Designing a minibinder against Protein sidekick-1

This site on Protein sidekick-1 poses a problem of mixed chemistry. Its strands and loops, with a short helical stretch alongside, interleave greasy side chains with hydroxyls, amides and charges. A binder has to cover the nonpolar patches while offering partners to the polar groups it buries.

Target sequence: MLSPAELPSLTAQPKRKILADLDRNVDIPCLATGLHPALTSPPLDQTVTDGTAAVFLCQTDGAPKPAITWRKGGRVLASGAVQVPRFTLLQSGGLQIQPVSFQDSGEYTCVASNAEGTVNATSTLTVWTRTVISVPPSDQRVIKGTTATLDCNATHDPRVNISFRWDRGGVLVRPTNGGRVSMRRGSLTIGQTWSGDIGDYTCTVTSQSGNDSGSARLEVM

Starting 93-residue minibinder: DPEEERFEKVKEFGEKIIRRLLGSGEFGAADVTEIQVQQIIDIVKQLLEKATTERQREFVEKRAKEIAEEFKESGNEEAERIFREFYEKEFGN

In silico complex, binder last:
């Protein structure tokens, strides 16, 4: 019995000439062997926002070409014969999840198998909830010389940092050195209001898991 | 009434978000996670902060009770436990 060549080059060269050296009555051992699956592009950990898509890689080598199965826990999500809604086995061997939901967070395993064996790899999907304004600013009318406060707040994934900015008529509102105009998180405070403060104010929240905005009118009387 | 308008606007925005969170995943409220429950709690707190009349506060309490019942009816025991604990702390004695 000839070992399936231990050498990567076994299939390339010397075996083609074995027949030339053989006794006519001797059985020739088969030197053709398969190749154990190997991952050439494994899945990587990913972080995505709820409602978007995720794609895990799972590119393999092997002979015969390995069959790919994607699992989460004990559940098969995608294979050549089986697909679950939102989960697609790509022709590359990868897994597409579209749309992702927050509940899709967790570990995903690509299993590649052929007659020679099995290889697998596991990677983690982290799904962030989307950042949205939950307390929009409201229109306000204030007496000249008094203080106006425009509120703005958002709900967001606790793992995601957010920042706020204010614009008036499309122009960035900046805190003043004297403190007349100040900002703290989503709150804009304008002291000693005057006619130059009149306008449409837009609060914008930005984050790695999405952006949102809300607008309100300030009138000064 | 400016305070009434502010409350109504926060209510409108909050309800839209709550509906999205409760309708997330394949089975609605049954699929809501601990993080999403906390987001719903935060929205209820934000709305309560903007309530200036007893009628508005009663609305928020009624809405919170409805949310608790939706978790209960869905069979999402963890979400129901977390939200009920919040509800009792905020609206109980």
């Amino acid at each position: 019995m000839l070992s399936p060549a231990e050498l990567p080059s076994l299939t390339a060269q010397p075996k083609r000439k074995i027949l030339a050296d053989l006794d006519r009555n001797v059985d020739i051992p088969c030197l053709a062997t398969g190749l154990h699956p190997a991952l050439t592009s494994p899945p990587l950990d990913q972080t995505v926002t709820d409602g978007t898509a995720a794609v895990f890689l799972c590119q393999t080598d092997g002979a015969p070409k390995p069959a790919i199965t994607w699992r989460k826990g004990g559940r098969v999500l995608a294979s050549g014969a089986v697909q679950v809604p939102r989960f697609t086995l790509l022709q590359s061997g990868g897994l597409q999840i579209q749309p992702v939901s927050f509940q899709d967070s967790g570990e995903y395993t690509c299993v590649a198998s052929n007659a020679e064996g099995t290889v697998n790899a596991t990677s983690t999907l982290t799904v962030w909830t989307r950042t949205v304004i939950s307390v929009p600013p409201s229109d306000q009318r204030v007496i000249k010389g008094t203080t106006a406060t425009l509120d703005c707040n958002a709900t967001h994934d606790p793992r995601v940092n957010i920042s706020f900015r204010w614009d008036r008529g499309g122009v960035l509102v900046r805190p003043t050195n004297g403190g007349r105009v100040s900002m703290r998180r989503g709150s804009l405070t304008i002291g000693q209001t005057w006619s130059g403060d009149i306008g449409d104010y837009t609060c914008t929240v930005t984050s790695q898991s999405g952006n949102d905005s809300g607008s309100a009118r300030l009138e000064v009387m | 009434d400016p305070e009434e308008e502010r409350f109504e606007k926060v209510k409108e925005f909050g309800e839209k978000i709550i509906r999205r969170l409760l309708g997330s995943g394949e089975f609605g409220a049954a699929d809501v996670t601990e993080i999403q429950v906390q987001q719903i709690i935060d929205i209820v707190k934000q709305l309560l902060e903007k309530a200036t009349t007893e009628r508005q506060r009663e609305f928020v309490e009624k809405r919170a009770k409805e949310i608790a019942e939706e978790f209960k009816e869905s069979g999402n025991e963890e979400a129901e436990r977390i939200f009920r604990e919040f509800y009792e702390k905020e609206f109980g004695n």

The binder meets the site with its first two helices and the loop between them. All structures and binding outcomes here are computed, and none has been checked by experiment. Each variant is built from, and compared with, the current lead, initially the starting design. Substitutions always refer to the binder.

1. What follows from Q39R and K50M, both in helix 2? Prediction: The calculation strongly disfavors the pair. In the current lead, binder Gln39 hydrogen-bonds to target Thr129 and Thr155, while binder Lys50 forms a salt bridge with target Asp151. The variant has no reliable pose. Arginine may be too long for the threonine site, but the substitutions cannot be judged separately.

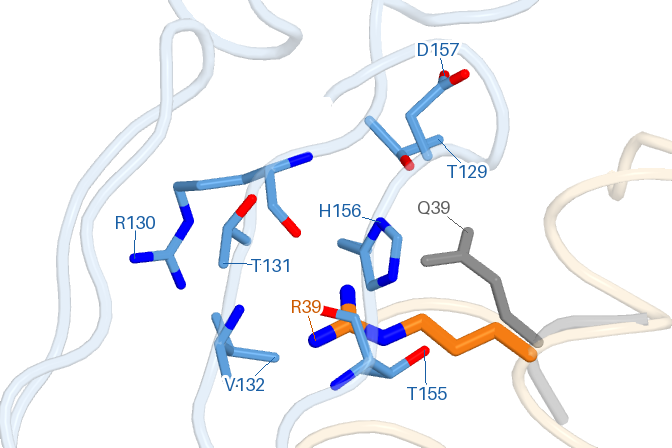
Q39R overlaid on the earlier pose near target Thr129 and Thr155, with the old side chain gray, the new one orange and target residues blue. Each close-up shows one of several predicted models, with close polar atoms joined by dashes; the text follows the consensus of the predictions, so the two can differ.

2. How do I35L and Q46L fare in the same helix? Prediction: They are heavily disfavored. Binder Ile35 rests against target Phe102 and Pro158, and binder Gln46 hydrogen-bonds to target Ser134 while touching Val135. Leucine changes the branching at the first position and cannot hydrogen-bond at the second. Either could explain why no dependable pose emerges.

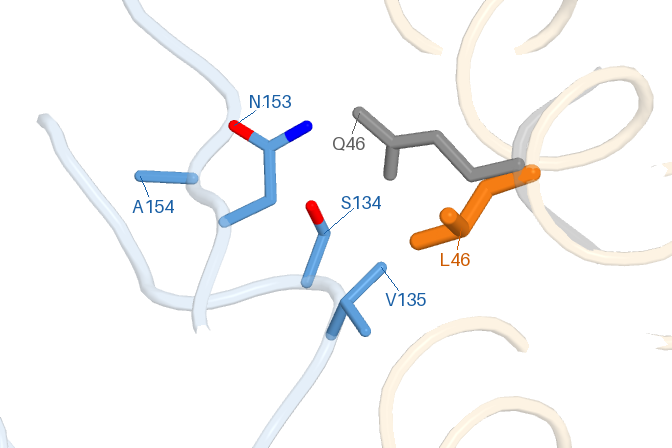
Q46L overlaid on the earlier pose beside target Ser134 and Val135.

3. What do I43V and E49D, each a carbon shorter, do to helix 2? Prediction: The calculation favors this variant, which becomes the current lead. Binder Ile43 only grazes target Thr155, whereas Val43 packs against it, perhaps because a smaller side chain lets the helix settle. Position 49 has no lasting target contact in either form. Elsewhere, binder Lys50 gains packing on target Val135, and binder Arg6 loses its hydrogen bond to target Gln140.

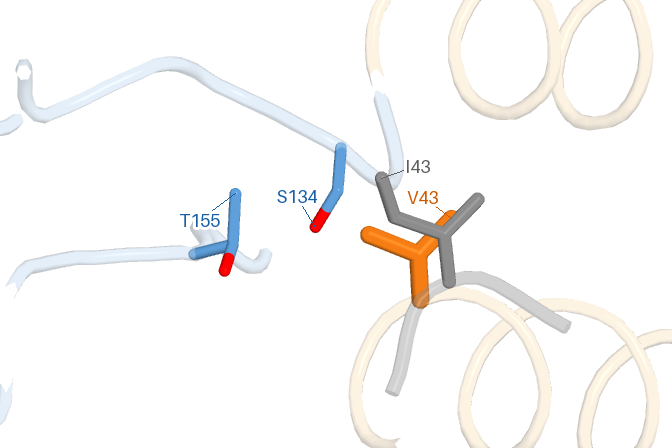
I43V with target Ser134 and Thr155.

4. What about S24N in helix 1 with V32I in the loop? Prediction: This combination is sharply disfavored. Binder Ser24 and Val32 merely brush target Gln103, with Ser24 also near target Ser101. Both replacements are larger, so crowding is possible, but such light contacts do not explain the loss of a trustworthy pose.

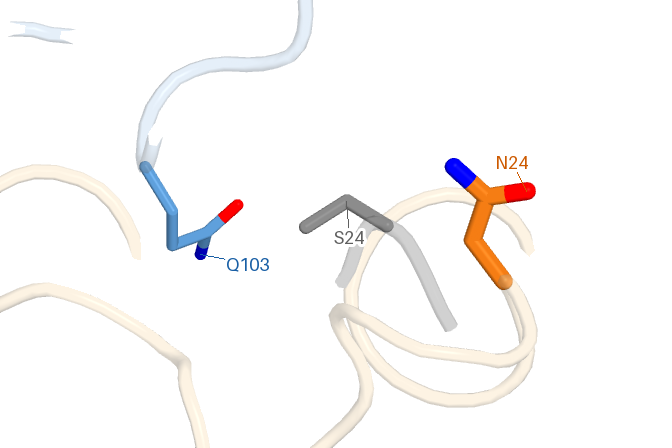
S24N overlaid on the earlier pose beside target Gln103.

5. How does the design respond to R6N in helix 1 and Q46T in helix 2? Prediction: The calculation disfavors it by a wide margin, and its placement becomes uncertain. Binder Arg6 lies against target Ser138. Binder Gln46 hydrogen-bonds to target Ser134 and the Ala154 backbone, and packs against Val135 and Asn153. Threonine is polar too, but probably too short to span those partners. Shortening Arg6 may also contribute.

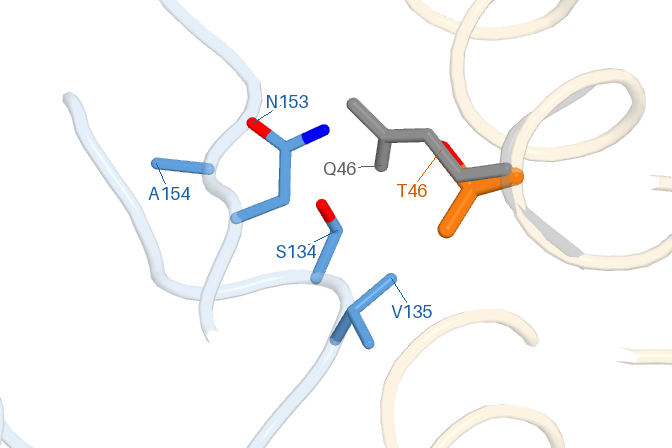
Q46T overlaid on the earlier pose among target Ser134, Val135, Asn153 and Ala154.

6. What comes of D31N in the loop and K50R in helix 2? Prediction: Both look conservative, yet the pair is strongly disfavored. Binder Asp31 touches target Gln103 and hydrogen-bonds to it through its own backbone, while binder Lys50 contacts target Val135 and Asp151. Asparagine keeps the backbone and arginine keeps the charge, so these contacts do not readily explain the unresolved pose.

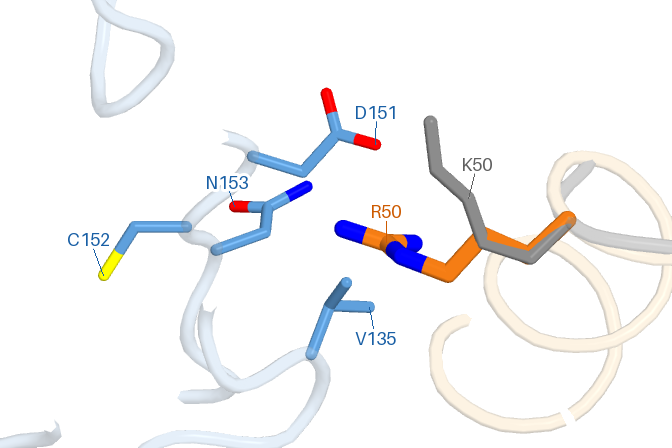
K50R overlaid on the earlier pose near target Val135 and Asp151.

7. What is the effect of V10E in helix 1 with V43A in helix 2? Prediction: The variant is greatly disfavored and has no settled pose. Binder Val10 covers target Val135, and binder Val43 meets target Thr155. Glutamate would press a charge against a nonpolar patch, and alanine may fall short of the threonine.

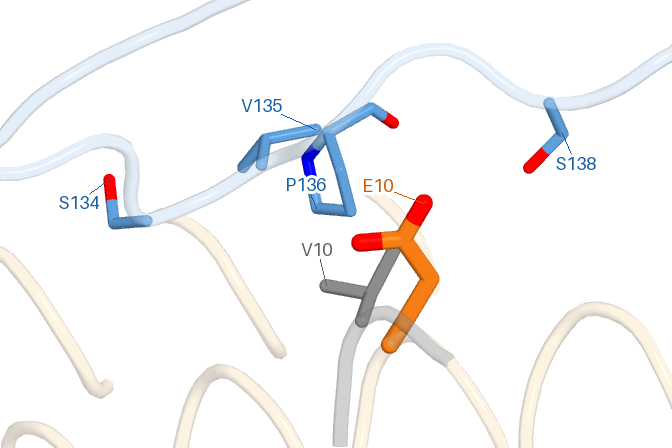
V10E overlaid on the earlier pose near target Val135 and Pro136.

8. Where do F13V in helix 1 and Q39S in helix 2 leave the design? Prediction: It is strongly disfavored. Binder Phe13 packs against target Ile133 and Pro136, while binder Gln39 bonds to target Thr129 and Thr155 and touches His156. No reliable new contacts can be assigned. Serine probably lacks glutamine's reach, and valine, branched close to the backbone, is a poorer helix former than phenylalanine.

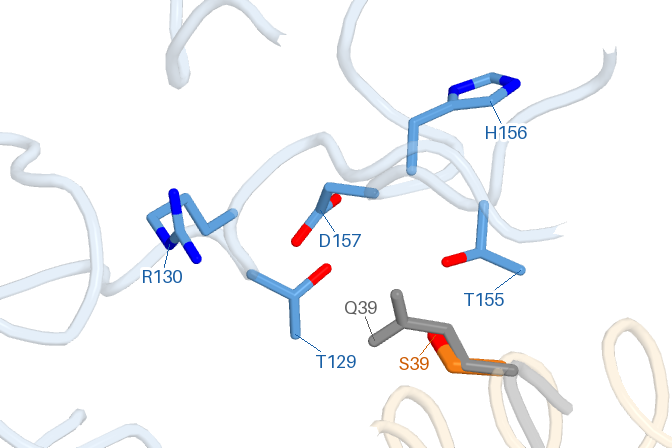
Q39S with target Thr129, Thr155 and His156.

9. What happens with R20V and S24P in helix 1, plus D42E in helix 2? Prediction: The calculation heavily disfavors the set and cannot place it with confidence. Binder Arg20 sits near the like charge of target Arg130 but also forms a salt bridge with target Asp50, and valine would remove both interactions. Proline could distort the helix near target Gln103. Binder Asp42 scarcely reaches target Thr155, and the effect of lengthening it is unclear.

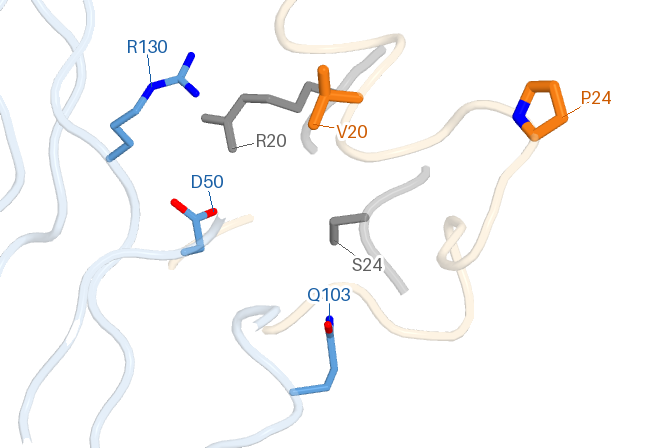
R20V and S24P overlaid on the earlier pose with target Asp50, Gln103 and Arg130.

10. How are I35E and Q39S, a turn apart in helix 2, received? Prediction: They are disfavored by a large margin, with no credible pose. Glutamate puts a charge where binder Ile35 covers target Phe102 and Pro158, and serine again shortens the link to the target's threonines. Neighboring nonpolar and polar contacts are probably disturbed together.

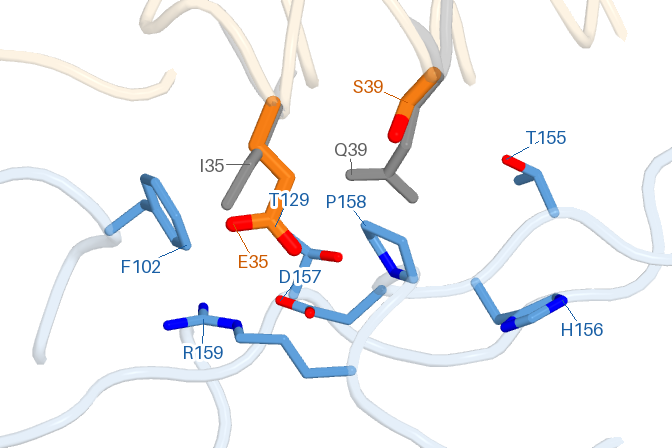
Q39S and I35E overlaid on the earlier pose near target Phe102, Thr129, Thr155 and Pro158.

11. What results from R6P and I17L in helix 1, with Q39L in helix 2? Prediction: The trio is sharply disfavored. Binder Ile17 nestles among target Val132, Ser134 and Thr155, where leucine's different shape may fit less well. Proline may disturb the helix facing target Ser138, and binder Leu39 cannot replace glutamine's hydrogen bonds. Without a dependable pose, the causes remain entangled.

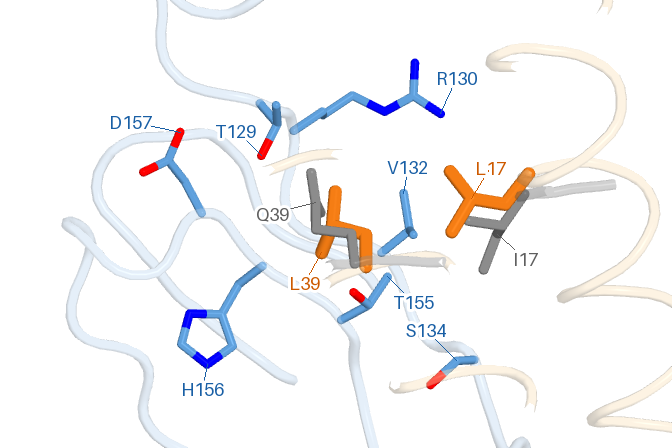
Q39L and I17L overlaid on the earlier pose near target Thr129, Val132, Ser134 and Thr155.

12. What do the aromatic substitutions Q46F and K50Y bring to helix 2? Prediction: The calculation strongly disfavors them, leaving the pose undetermined. The current lead has flexible, polar-tipped side chains here, facing target Ser134, Val135 and Asp151. Rigid rings may crowd these strands, and phenylalanine cannot supply the hydrogen bonds of binder Gln46.

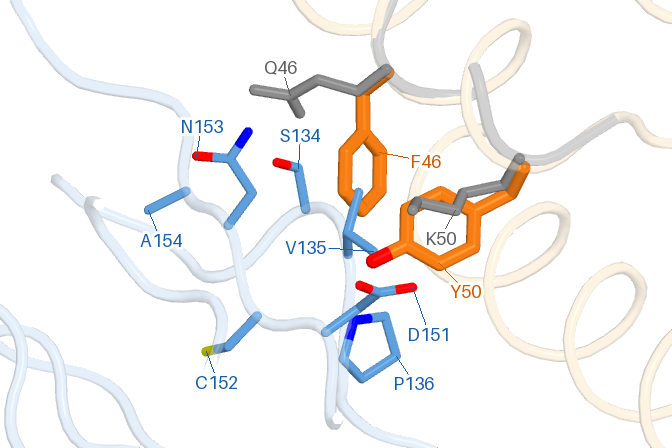
Q46F and K50Y overlaid on the earlier pose near target Ser134, Val135 and Asp151.

13. How does V32L in the loop combine with I35E and Q39V in helix 2? Prediction: This variant is greatly disfavored and cannot be placed reliably. Binder Val32 has little contact with target Gln103 to lose. The likelier causes are the charge beside target Phe102 and Pro158 and the removal of the amide that bonds to target Thr129 and Thr155.

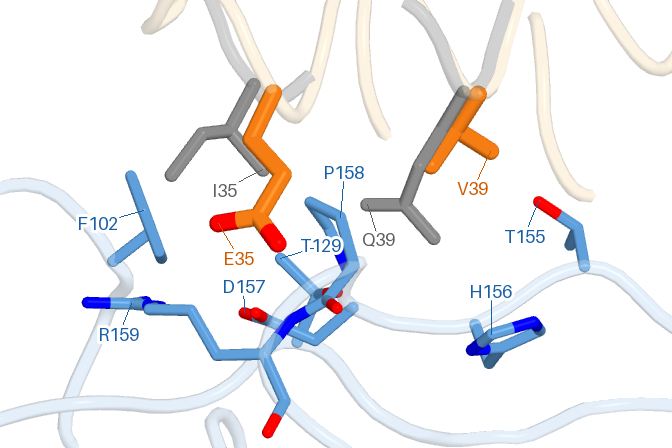
Q39V and I35E overlaid on the earlier pose near target Phe102, Thr129, Thr155 and Pro158.

14. What do F13S and I17Q do to helix 1? Prediction: The pair is heavily disfavored, and no convincing pose remains. Binder Phe13 and Ile17 form a nonpolar stripe over target Val132, Ile133 and Pro136. Making both polar plausibly leaves that surface poorly covered, though neither substitution is tested alone.

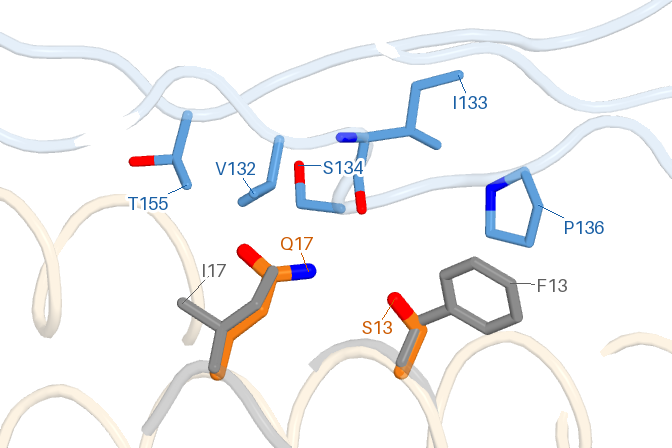
I17Q and F13S overlaid on the earlier pose near target Val132, Ile133 and Pro136.

15. What follows from F13A in helix 1 and D42L in helix 2? Prediction: The variant is favored by the calculation and takes over as the current lead. Binder Ala13 gives up target Ile133 but retains Pro136, so the aromatic ring appears dispensable. Unlike valine or serine, alanine is an excellent helix former. Binder Leu42 packs against target Thr155, which aspartate only skimmed, plausibly trading a charge for useful nonpolar contact. Binder Lys9 gains packing on target Pro137, while binder Gln39 loses its hydrogen bond to target Thr155. The credit belongs to the pair.

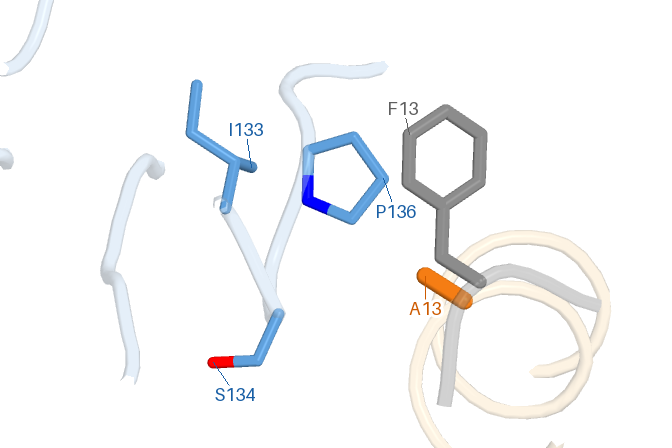
F13A with target Ile133, Ser134 and Pro136.

16. What about E12K in helix 1 with K50Q in helix 2? Prediction: The calculation favors both together, and they are carried forward. Binder Gln50 stays against target Val135 but gives up lysine's contact and salt bridge with target Asp151, which therefore seems unnecessary. Position 12 has no persistent target contact before or after, and binder Lys9 loses its packing on target Pro137. The contacts do not account for the gain.

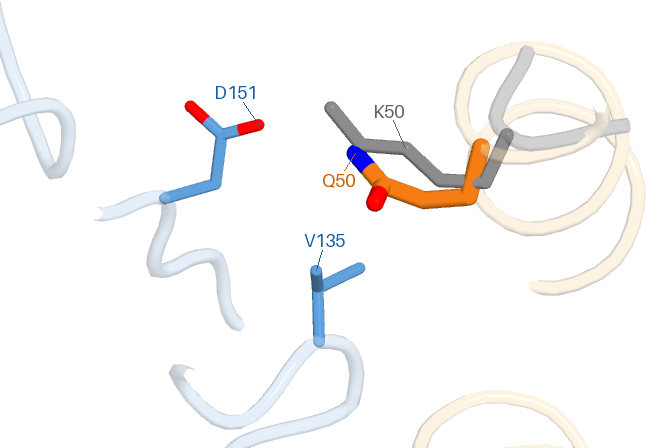
K50Q with target Val135 and Asp151.

17. How do G14S in helix 1, T33S in the loop and A68L in helix 3 fare? Prediction: This set is favored and becomes the current lead. Binder position 14 still just grazes target Ser134, Ser33 packs against target Phe102 as threonine did, and position 68 remains without steady target contact. The benefit may lie within the binder's own fold, since these contacts hardly change.

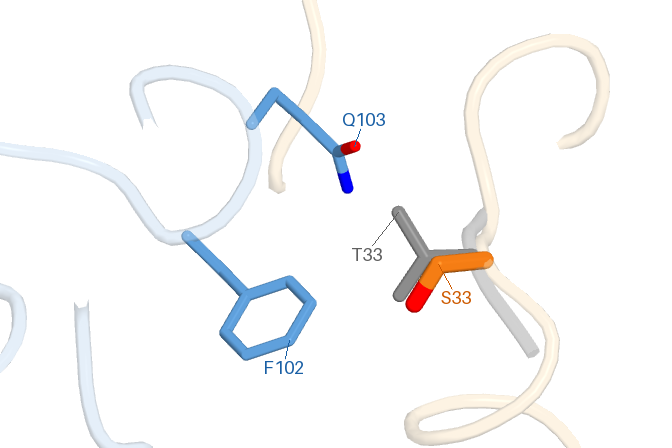
T33S with target Phe102 and Gln103.

18. What is the effect of R6Y in helix 1 with E73K in helix 3? Prediction: The calculation disfavors the variant by a wide margin and finds no secure pose. Tyrosine puts a ring where binder Arg6 lies along target Ser138 and may fit poorly there. Binder Glu73 makes no regular target contact, so any effect of reversing its charge is probably indirect.

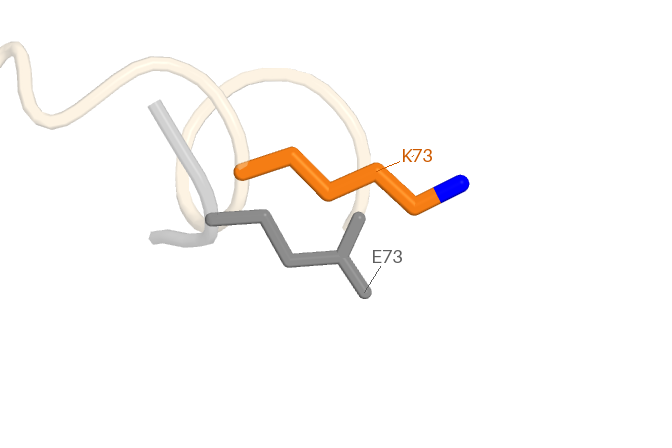
E73K overlaid on the earlier pose, with no target residue close enough to be drawn.

The best design overall is variant 17, which carries E12K, F13A, G14S, T33S, D42L, I43V, E49D, K50Q and A68L. The calculation favors it strongly over the starting design and models its interface with confidence.

Final sequence: DPEEERFEKVKKASEKIIRRLLGSGEFGAADVSEIQVQQIILVVKQLLDQATTERQREFVEKRAKEILEEFKESGNEEAERIFREFYEKEFGN

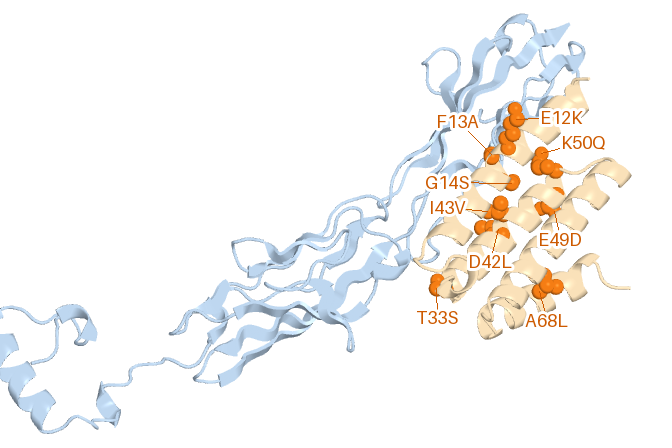
The whole final complex, with the target pale blue, the binder pale orange and side chains that differ from the start as orange spheres.

What does this target want from a binder? The predictions favor nonpolar packing interspersed with long, neutral hydrogen-bonding side chains. On binder helix 1, Val10, Ala13 and Ile17 cover target Val135, Pro136 and Val132, respectively. Binder Arg6 lies against target Ser138, and binder Lys9 bonds to the backbone of target Pro137. Around the loop, binder Ser33 and Ile35 pack against target Phe102, while binder Ser24 and Gln36 hydrogen-bond to target Gln103.

On binder helix 2, the predictions favor aliphatic Leu42 and Val43 against target Thr155, flanked by glutamines. Binder Gln39 bonds to target Thr129, Gln46 to target Ser134 and the Ala154 backbone, and Gln50 rests on target Val135 without needing a salt bridge.

The calculation disfavors every variant that replaces binder Arg6, Ile17, Ile35, Gln39 or Gln46, as well as those placing charge on the nonpolar contacts, proline in helix 1 or aromatic rings at positions 46 and 50. Because substitutions always come in groups, these are patterns to avoid, and the effect of each single change remains an inference.